# A helical minibinder against a bacterial CoA-binding domain

A phenylalanine on one helix of the target, a bacterial CoA-binding domain-containing protein, meets two aromatic rings of the starting 89-residue minibinder. Around it lie further hydrophobic side chains and several basic ones. All structures here are computed, and each change in binding is a model's estimate of interface quality, not a measurement.

Target: MTDLTRYQDPLAIQRVLNTARTIAVVGLSNNELRASYFVGYYLKRHGYRVIPVNPRAKEILGETSYPSLLEVPEKVDIVNVFRAPDALPEIARQAVRIGADALWCQFGVINEEGARTAEDGGVTVVMDRCIKVEHARYVGRMHWLGFNTQRITSVRAGLQ

Starting binder: DEELIEELRQLVREARELLELFKEYIRLNGDDADDEAIELLERIESVVQQARDMADNSDEGYSEEQLRALYLAVFSLWDRIEDFAEEYQ

Backbone model:
């Protein structure tokens, strides 16, 4: 049984999100009505460099898409995964090979062999978490919880 | 289509997480929460319930149009909440 709590440490998550600049999204869809597209869009909007990894497209979200992680021509800080769990061990091996700082497995992407492979290679693992949700929780949460008593212009009561 | 069903499951989880984040905001900011925040909470709760109902009744059938409409609703709520959060900086 995979111990998911090991891969959901709030401090590790916050460190990964605050230090990363470049995120490769493996399985990023060119369909704007898919979770991976929305995540890619969100990450770009919040200042991350997003690199799509999808062999079925040449460009996604205005960025060149690469057919595999090994073909990405620049440093990748986070390998974010929208793939079937069975694909994770190979993706983990690739993340280790390219020297990524973290392997981030989205909702339902749970594979113990993949997690151990990444850990053994020194790659931080986050699993069964949405990077968009966790960014909102810890970075957006700091925005919401960092609300101070002098701020009075934030209310748009009655306006839609 | 099994791909769309998986997208629905992810949507339900995402919407649930959004609801919990916003509930925590309301709880922590009690008297300071405004009518817009309360309205957003109600809209999030409604969308979460629709997603749960669709997921629970997936064997009874639903159209791709219904799924896409629900997905766009969740996406729109994320945008509104992001705008709302930026105003509190």

Each candidate is made from, and compared with, the best design so far, called the reference. Edits always refer to the binder.

## p.Gln10Tyr and p.Asp79Glu

Gln10, on binder helix 1, only grazes target Ala35, Phe82 and Phe107, while Asp79, on helix 3, brushes target Tyr41 and Arg45. The predicted effect is strongly positive, and both edits enter the reference. Tyr10 packs against the same three residues plus target Cys130, and hydrogen-bonds to target Gln106. Glu79 forms a salt bridge with Arg45. Added bulk and reach may both help, but their contributions cannot be separated.

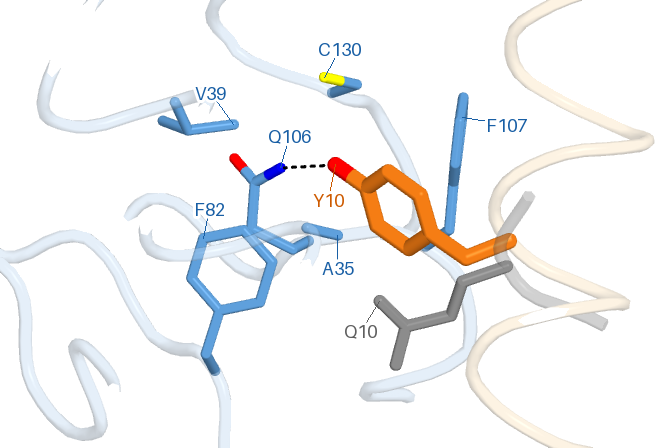
The p.Gln10Tyr edit near target Ala35, Phe82, Gln106 and Phe107, with the old side chain gray, the new one orange and target residues blue. The close-ups each come from a single predicted structure, whose polar contacts are dashed; the text follows the consensus of the predictions, so the two can differ.

## p.Glu14Ala

Glu14, on helix 1, forms a salt bridge with target Lys132. The candidate is predicted to bind worse. Alanine scarcely reaches target Phe107 and Val133, and the binder shifts. The lost charge pair is the likely cost.

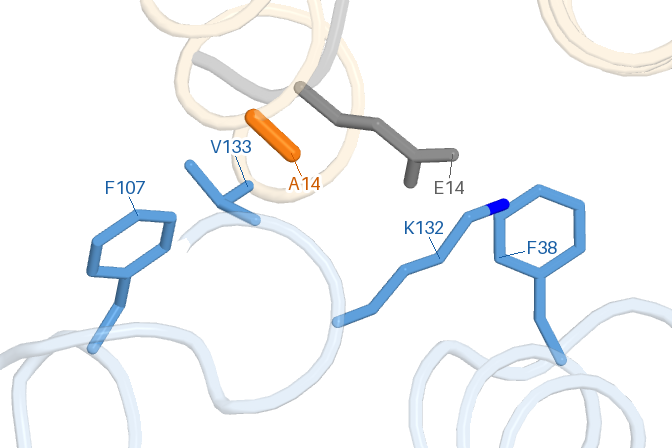
The p.Glu14Ala edit with target Phe107, Lys132 and Val133.

## p.Tyr10Lys

Tyr10 rests against target Ala35, Phe82, Phe107 and Cys130 and bonds to Gln106. Lysine here is predicted to weaken binding, so tyrosine stays. The pose moves, and only the Ala35 contact survives. A flexible, charged chain probably suits this largely nonpolar patch less than a ring does.

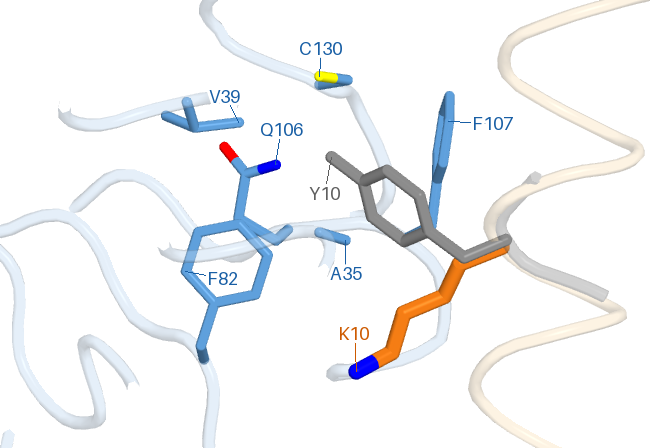
The p.Tyr10Lys edit with target Ala35, Phe82, Gln106, Phe107 and Cys130.

## p.Glu82Tyr

Binder Glu82, on helix 3, hydrogen-bonds to target His46. The candidate is a much poorer predicted binder. Tyrosine packs against and hydrogen-bonds to both target Tyr42 and His46, in a shifted pose. These added contacts do not explain the decline, though removing an acid near a basic surface may contribute.

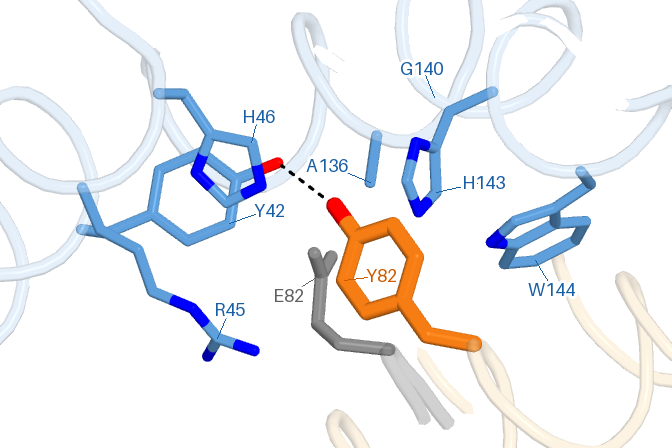
The p.Glu82Tyr edit with target Tyr42, Arg45 and His46.

## p.Trp78Gln

Trp78, on helix 3, lies against target Phe38, Tyr42, Lys132, Val133, Ala136 and Met142. The candidate is predicted to bind more tightly and becomes the reference. Gln78 hydrogen-bonds to both the side chain and backbone of Lys132, and packs against it and Ala136. As the binder resettles, its Leu18 meets target Val133 and its Leu21 meets target Phe147, although its Glu17 loses a salt bridge to target Arg137. A slimmer, polar residue may allow a better overall fit.

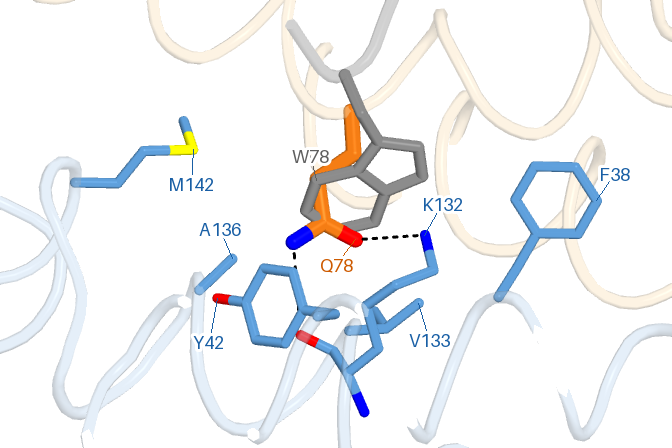
The p.Trp78Gln edit with target Phe38, Lys132, Val133 and Ala136.

## p.Tyr71Leu

Tyr71, on helix 3, packs against target Leu33, Arg34 and Phe38 and hydrogen-bonds to the Leu33 backbone. The predicted effect is strongly negative. Leucine makes only glancing contact with Leu33, suggesting that this loop calls for the ring's reach, its hydroxyl, or both.

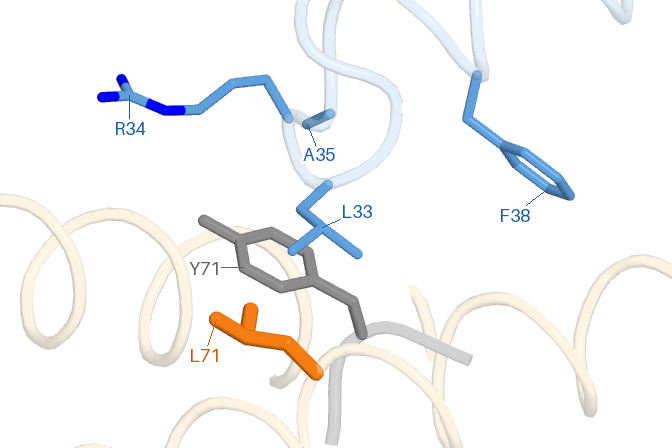
The p.Tyr71Leu edit with target Leu33, Arg34 and Phe38.

## p.Ile81Met

Ile81, on helix 3, touches target Met142. With methionine, the binder is predicted to bind more weakly. The new side chain finds no lasting contact, perhaps because it is more mobile than branched isoleucine.

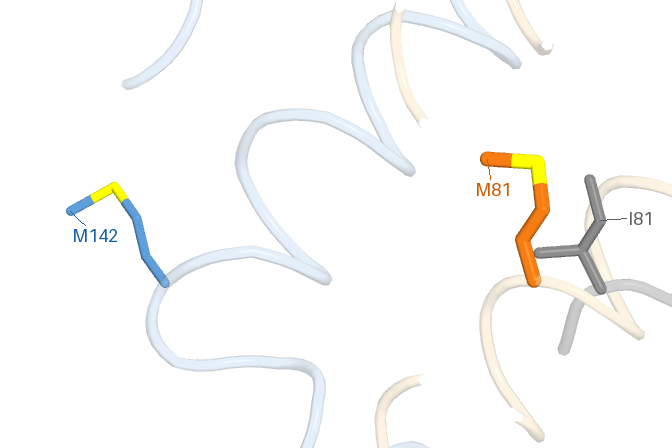
The p.Ile81Met edit beside target Met142.

## p.Glu7Asp and p.Tyr25Arg

On helix 1, Glu7 packs against target Arg34 and hydrogen-bonds to the Ala35 backbone, while Tyr25 covers target Met142, Leu145 and Phe147. Together the edits are predicted to weaken binding greatly. Asp7 trades the backbone bond for a salt bridge to Arg34, and Arg25 bonds only to the backbone of target Arg137. The pose shifts, and binder Leu21, Glu24 and Leu28 all leave Phe147. Lost hydrophobic packing is a plausible cause, but neither edit is tested alone.

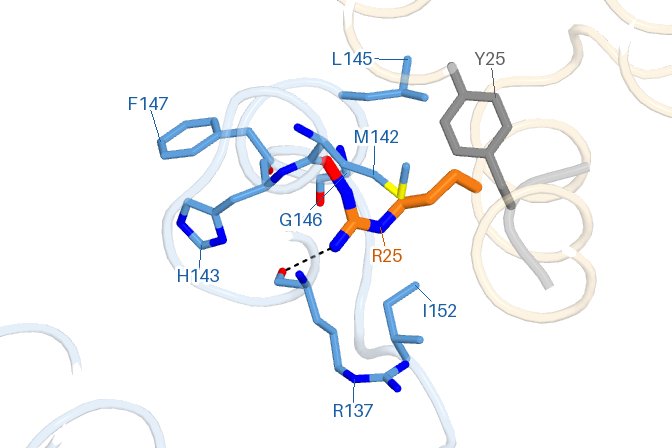
The p.Tyr25Arg edit with target Arg137, Met142, Leu145 and Phe147.

## p.Glu42Gln and p.Ser58Ala

Binder Glu42 and Ser58, on helix 2, make no persistent contact with the target. Predicted binding is essentially unchanged, and the reference stands. The replacements make no steady contact either, consistent with this helix lying outside the interface.

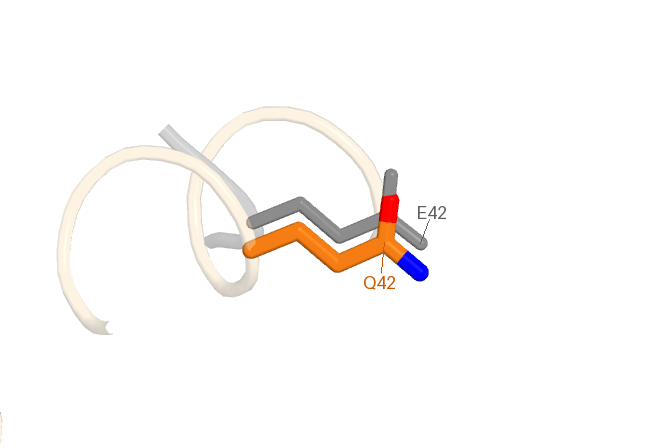
The p.Glu42Gln edit, with no target residue near enough to draw.

## p.Glu82Tyr in the Gln78 background

In the current reference, binder Glu82 packs against target Arg141 and Met142 and forms a salt bridge with Arg141. The candidate is predicted to bind far worse. The binder moves, and tyrosine hydrogen-bonds to target Tyr42 and packs against His46 and Ala136. Results in both backgrounds suggest that the acid suits this position better than a bulky ring.

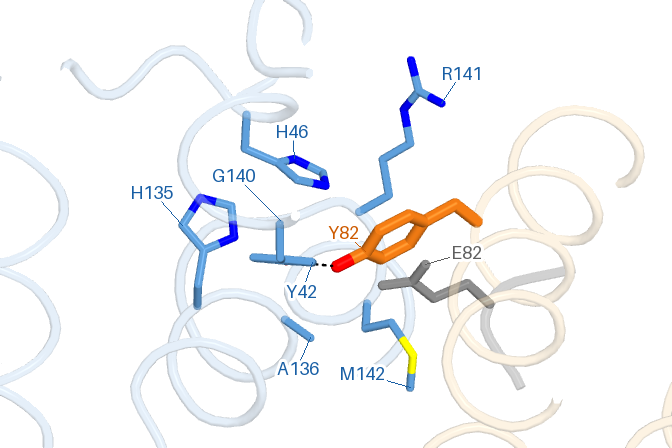
The p.Glu82Tyr edit with target Tyr42, His46, Ala136 and Arg141.

## p.Arg13Tyr

Arg13, on helix 1, rests on target Phe107 and holds Asp128 through a salt bridge and a backbone hydrogen bond, despite the like charge of target Arg129 nearby. Tyrosine makes a far poorer predicted binder. It keeps only the Phe107 packing, so the polar links to Asp128 appear to outweigh any repulsion.

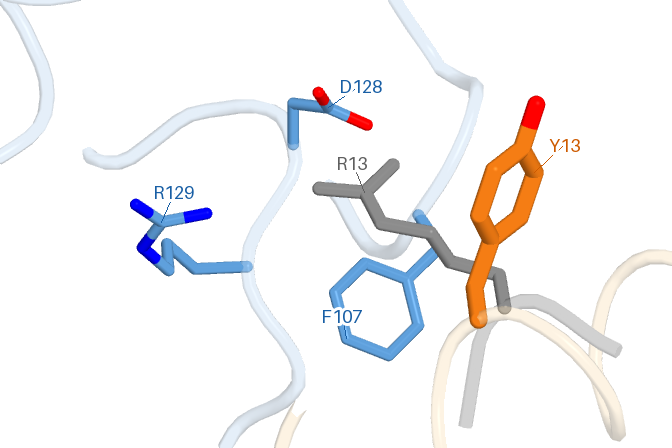
The p.Arg13Tyr edit with target Phe107, Asp128 and Arg129.

## p.Glu3Gln

Glu3, near the start of helix 1, forms a salt bridge with target Arg34. The candidate is predicted to bind much more weakly. Glutamine still touches Arg34 but cannot pair with its charge, and binder Leu18 and Leu21 lose packing farther along the helix. Because the two side chains are so alike in shape, charge is the likely difference.

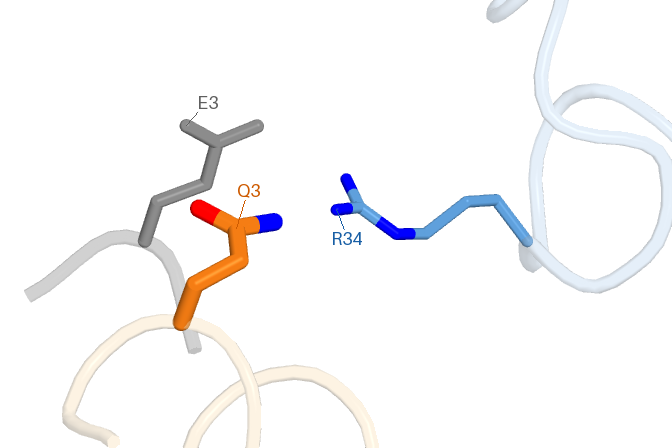
The p.Glu3Gln edit beside target Arg34.

## p.Asn29Thr and p.Glu64Lys

Asn29, on helix 1, skims target Leu145 and Gly146, while Glu64, on helix 3, has no steady partner. The predicted effect is negative. Thr29 makes no lasting contact, Lys64 reaches target Leu33, and the shifted binder loses packing on target Phe147. That loss may matter, but it cannot be assigned to either edit.

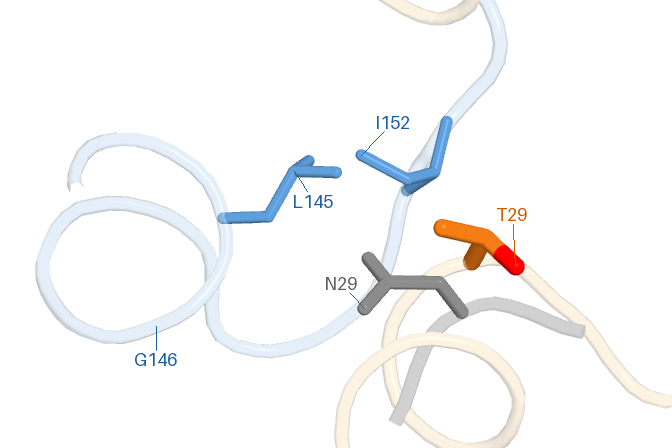
The p.Asn29Thr edit with target Leu145 and Gly146.

## p.Leu21Val and p.Gln78Val

Leu21, on helix 1, packs against target Arg137, Met142 and Phe147, while Gln78 hydrogen-bonds to target Lys132 and touches Ala136. The pair is predicted to weaken binding sharply. In the altered pose, Val21 contacts only Ala136 and Arg137, and Val78 hardly meets Lys132. Shorter reach, lost hydrogen bonds or both could be responsible.

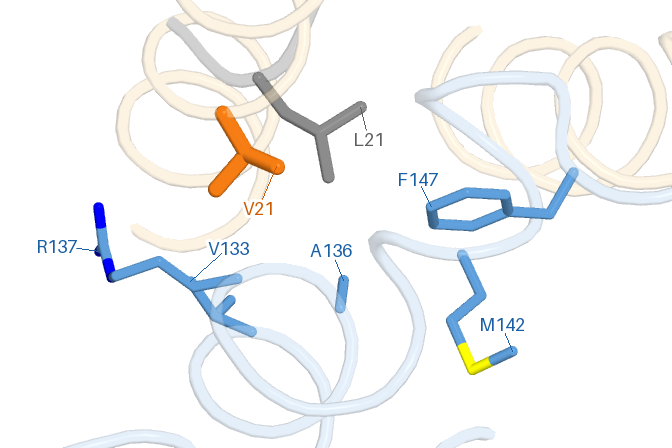
The p.Leu21Val edit with target Ala136, Arg137, Met142 and Phe147.

## p.Phe75Tyr

Phe75, on helix 3, packs against target Phe38 and Lys132. The candidate is predicted to bind much worse. Tyrosine keeps Phe38 but loses Lys132 and gains no hydrogen bond. Its hydroxyl may be poorly accommodated, though so small a local change does not fully explain the drop.

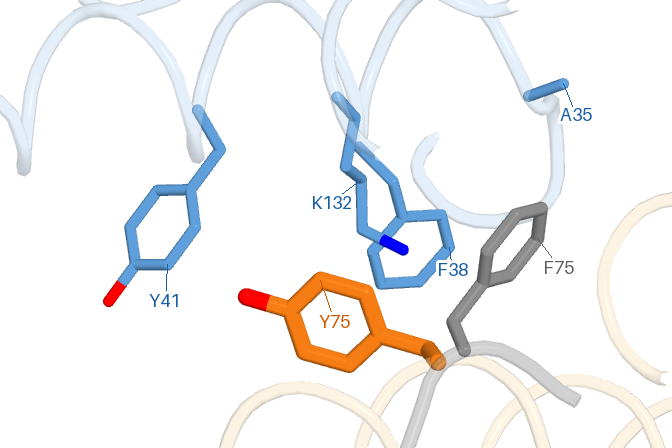
The p.Phe75Tyr edit with target Phe38, Tyr41 and Lys132.

## p.Glu79Val

Glu79 forms a salt bridge with target Arg45. Valine has a large negative predicted effect. It packs against target Phe38 instead, the pose shifts, and binder Gln78 loses its backbone bond to target Lys132. A small hydrophobic contact seems a poor exchange for an acid long enough to reach Arg45.

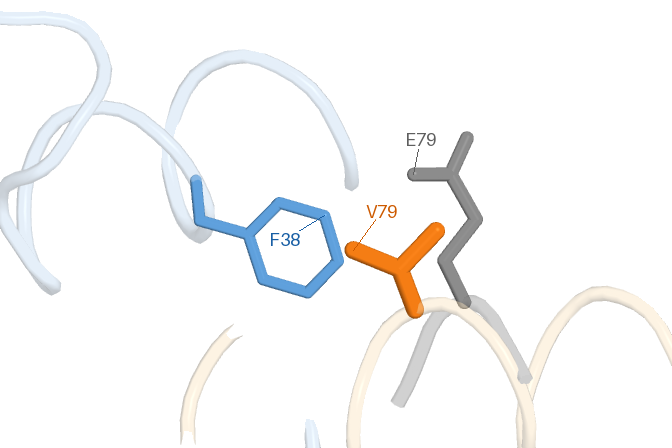
The p.Glu79Val edit near target Phe38, with the old binder overlaid on the new pose.

## What the target asks of a binder

The best design carries p.Gln10Tyr, p.Trp78Gln and p.Asp79Glu. It is predicted to bind far better than the starting binder, and its interface is modelled with confidence.

Final binder: DEELIEELRYLVREARELLELFKEYIRLNGDDADDEAIELLERIESVVQQARDMADNSDEGYSEEQLRALYLAVFSLQERIEDFAEEYQ

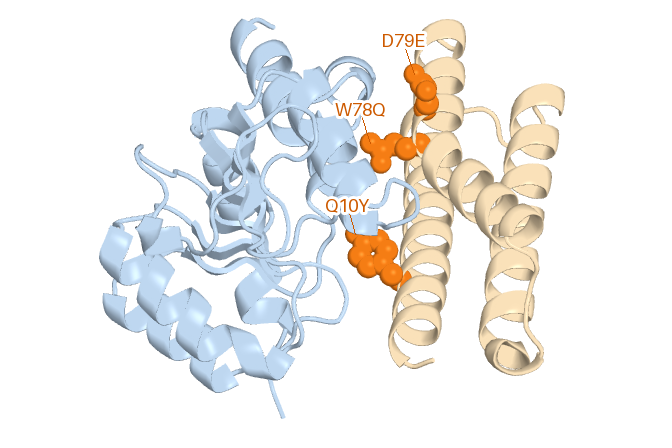
The final complex, with the target pale blue, the binder pale orange and side chains that differ from the start as orange spheres.

The predictions favor an interface carried by binder helices 1 and 3, with charges matched to the target. Glutamates at binder positions 3, 14, 79 and 82 pair with target Arg34, Lys132, Arg45 and Arg141, respectively, while binder Arg13 answers target Asp128.

Among the nonpolar contacts, they favor tyrosine at binder position 10 against target Phe82 and Phe107, tyrosine at 71 against the target's Leu33 loop, phenylalanine at 75 against target Phe38, and isoleucine at 81 against target Met142. Binder Leu21 and Tyr25 cover target Met142 and Phe147, although the evidence for them comes only from paired edits. At binder position 78, hydrogen-bonding glutamine is preferred to tryptophan.

The models argue against neutralizing the paired charges, replacing the rings at 10 and 71 with aliphatic chains, adding a hydroxyl at 75, or placing tyrosine at 82. On this surface, a side chain that touches more of the target does not necessarily make a better predicted binder.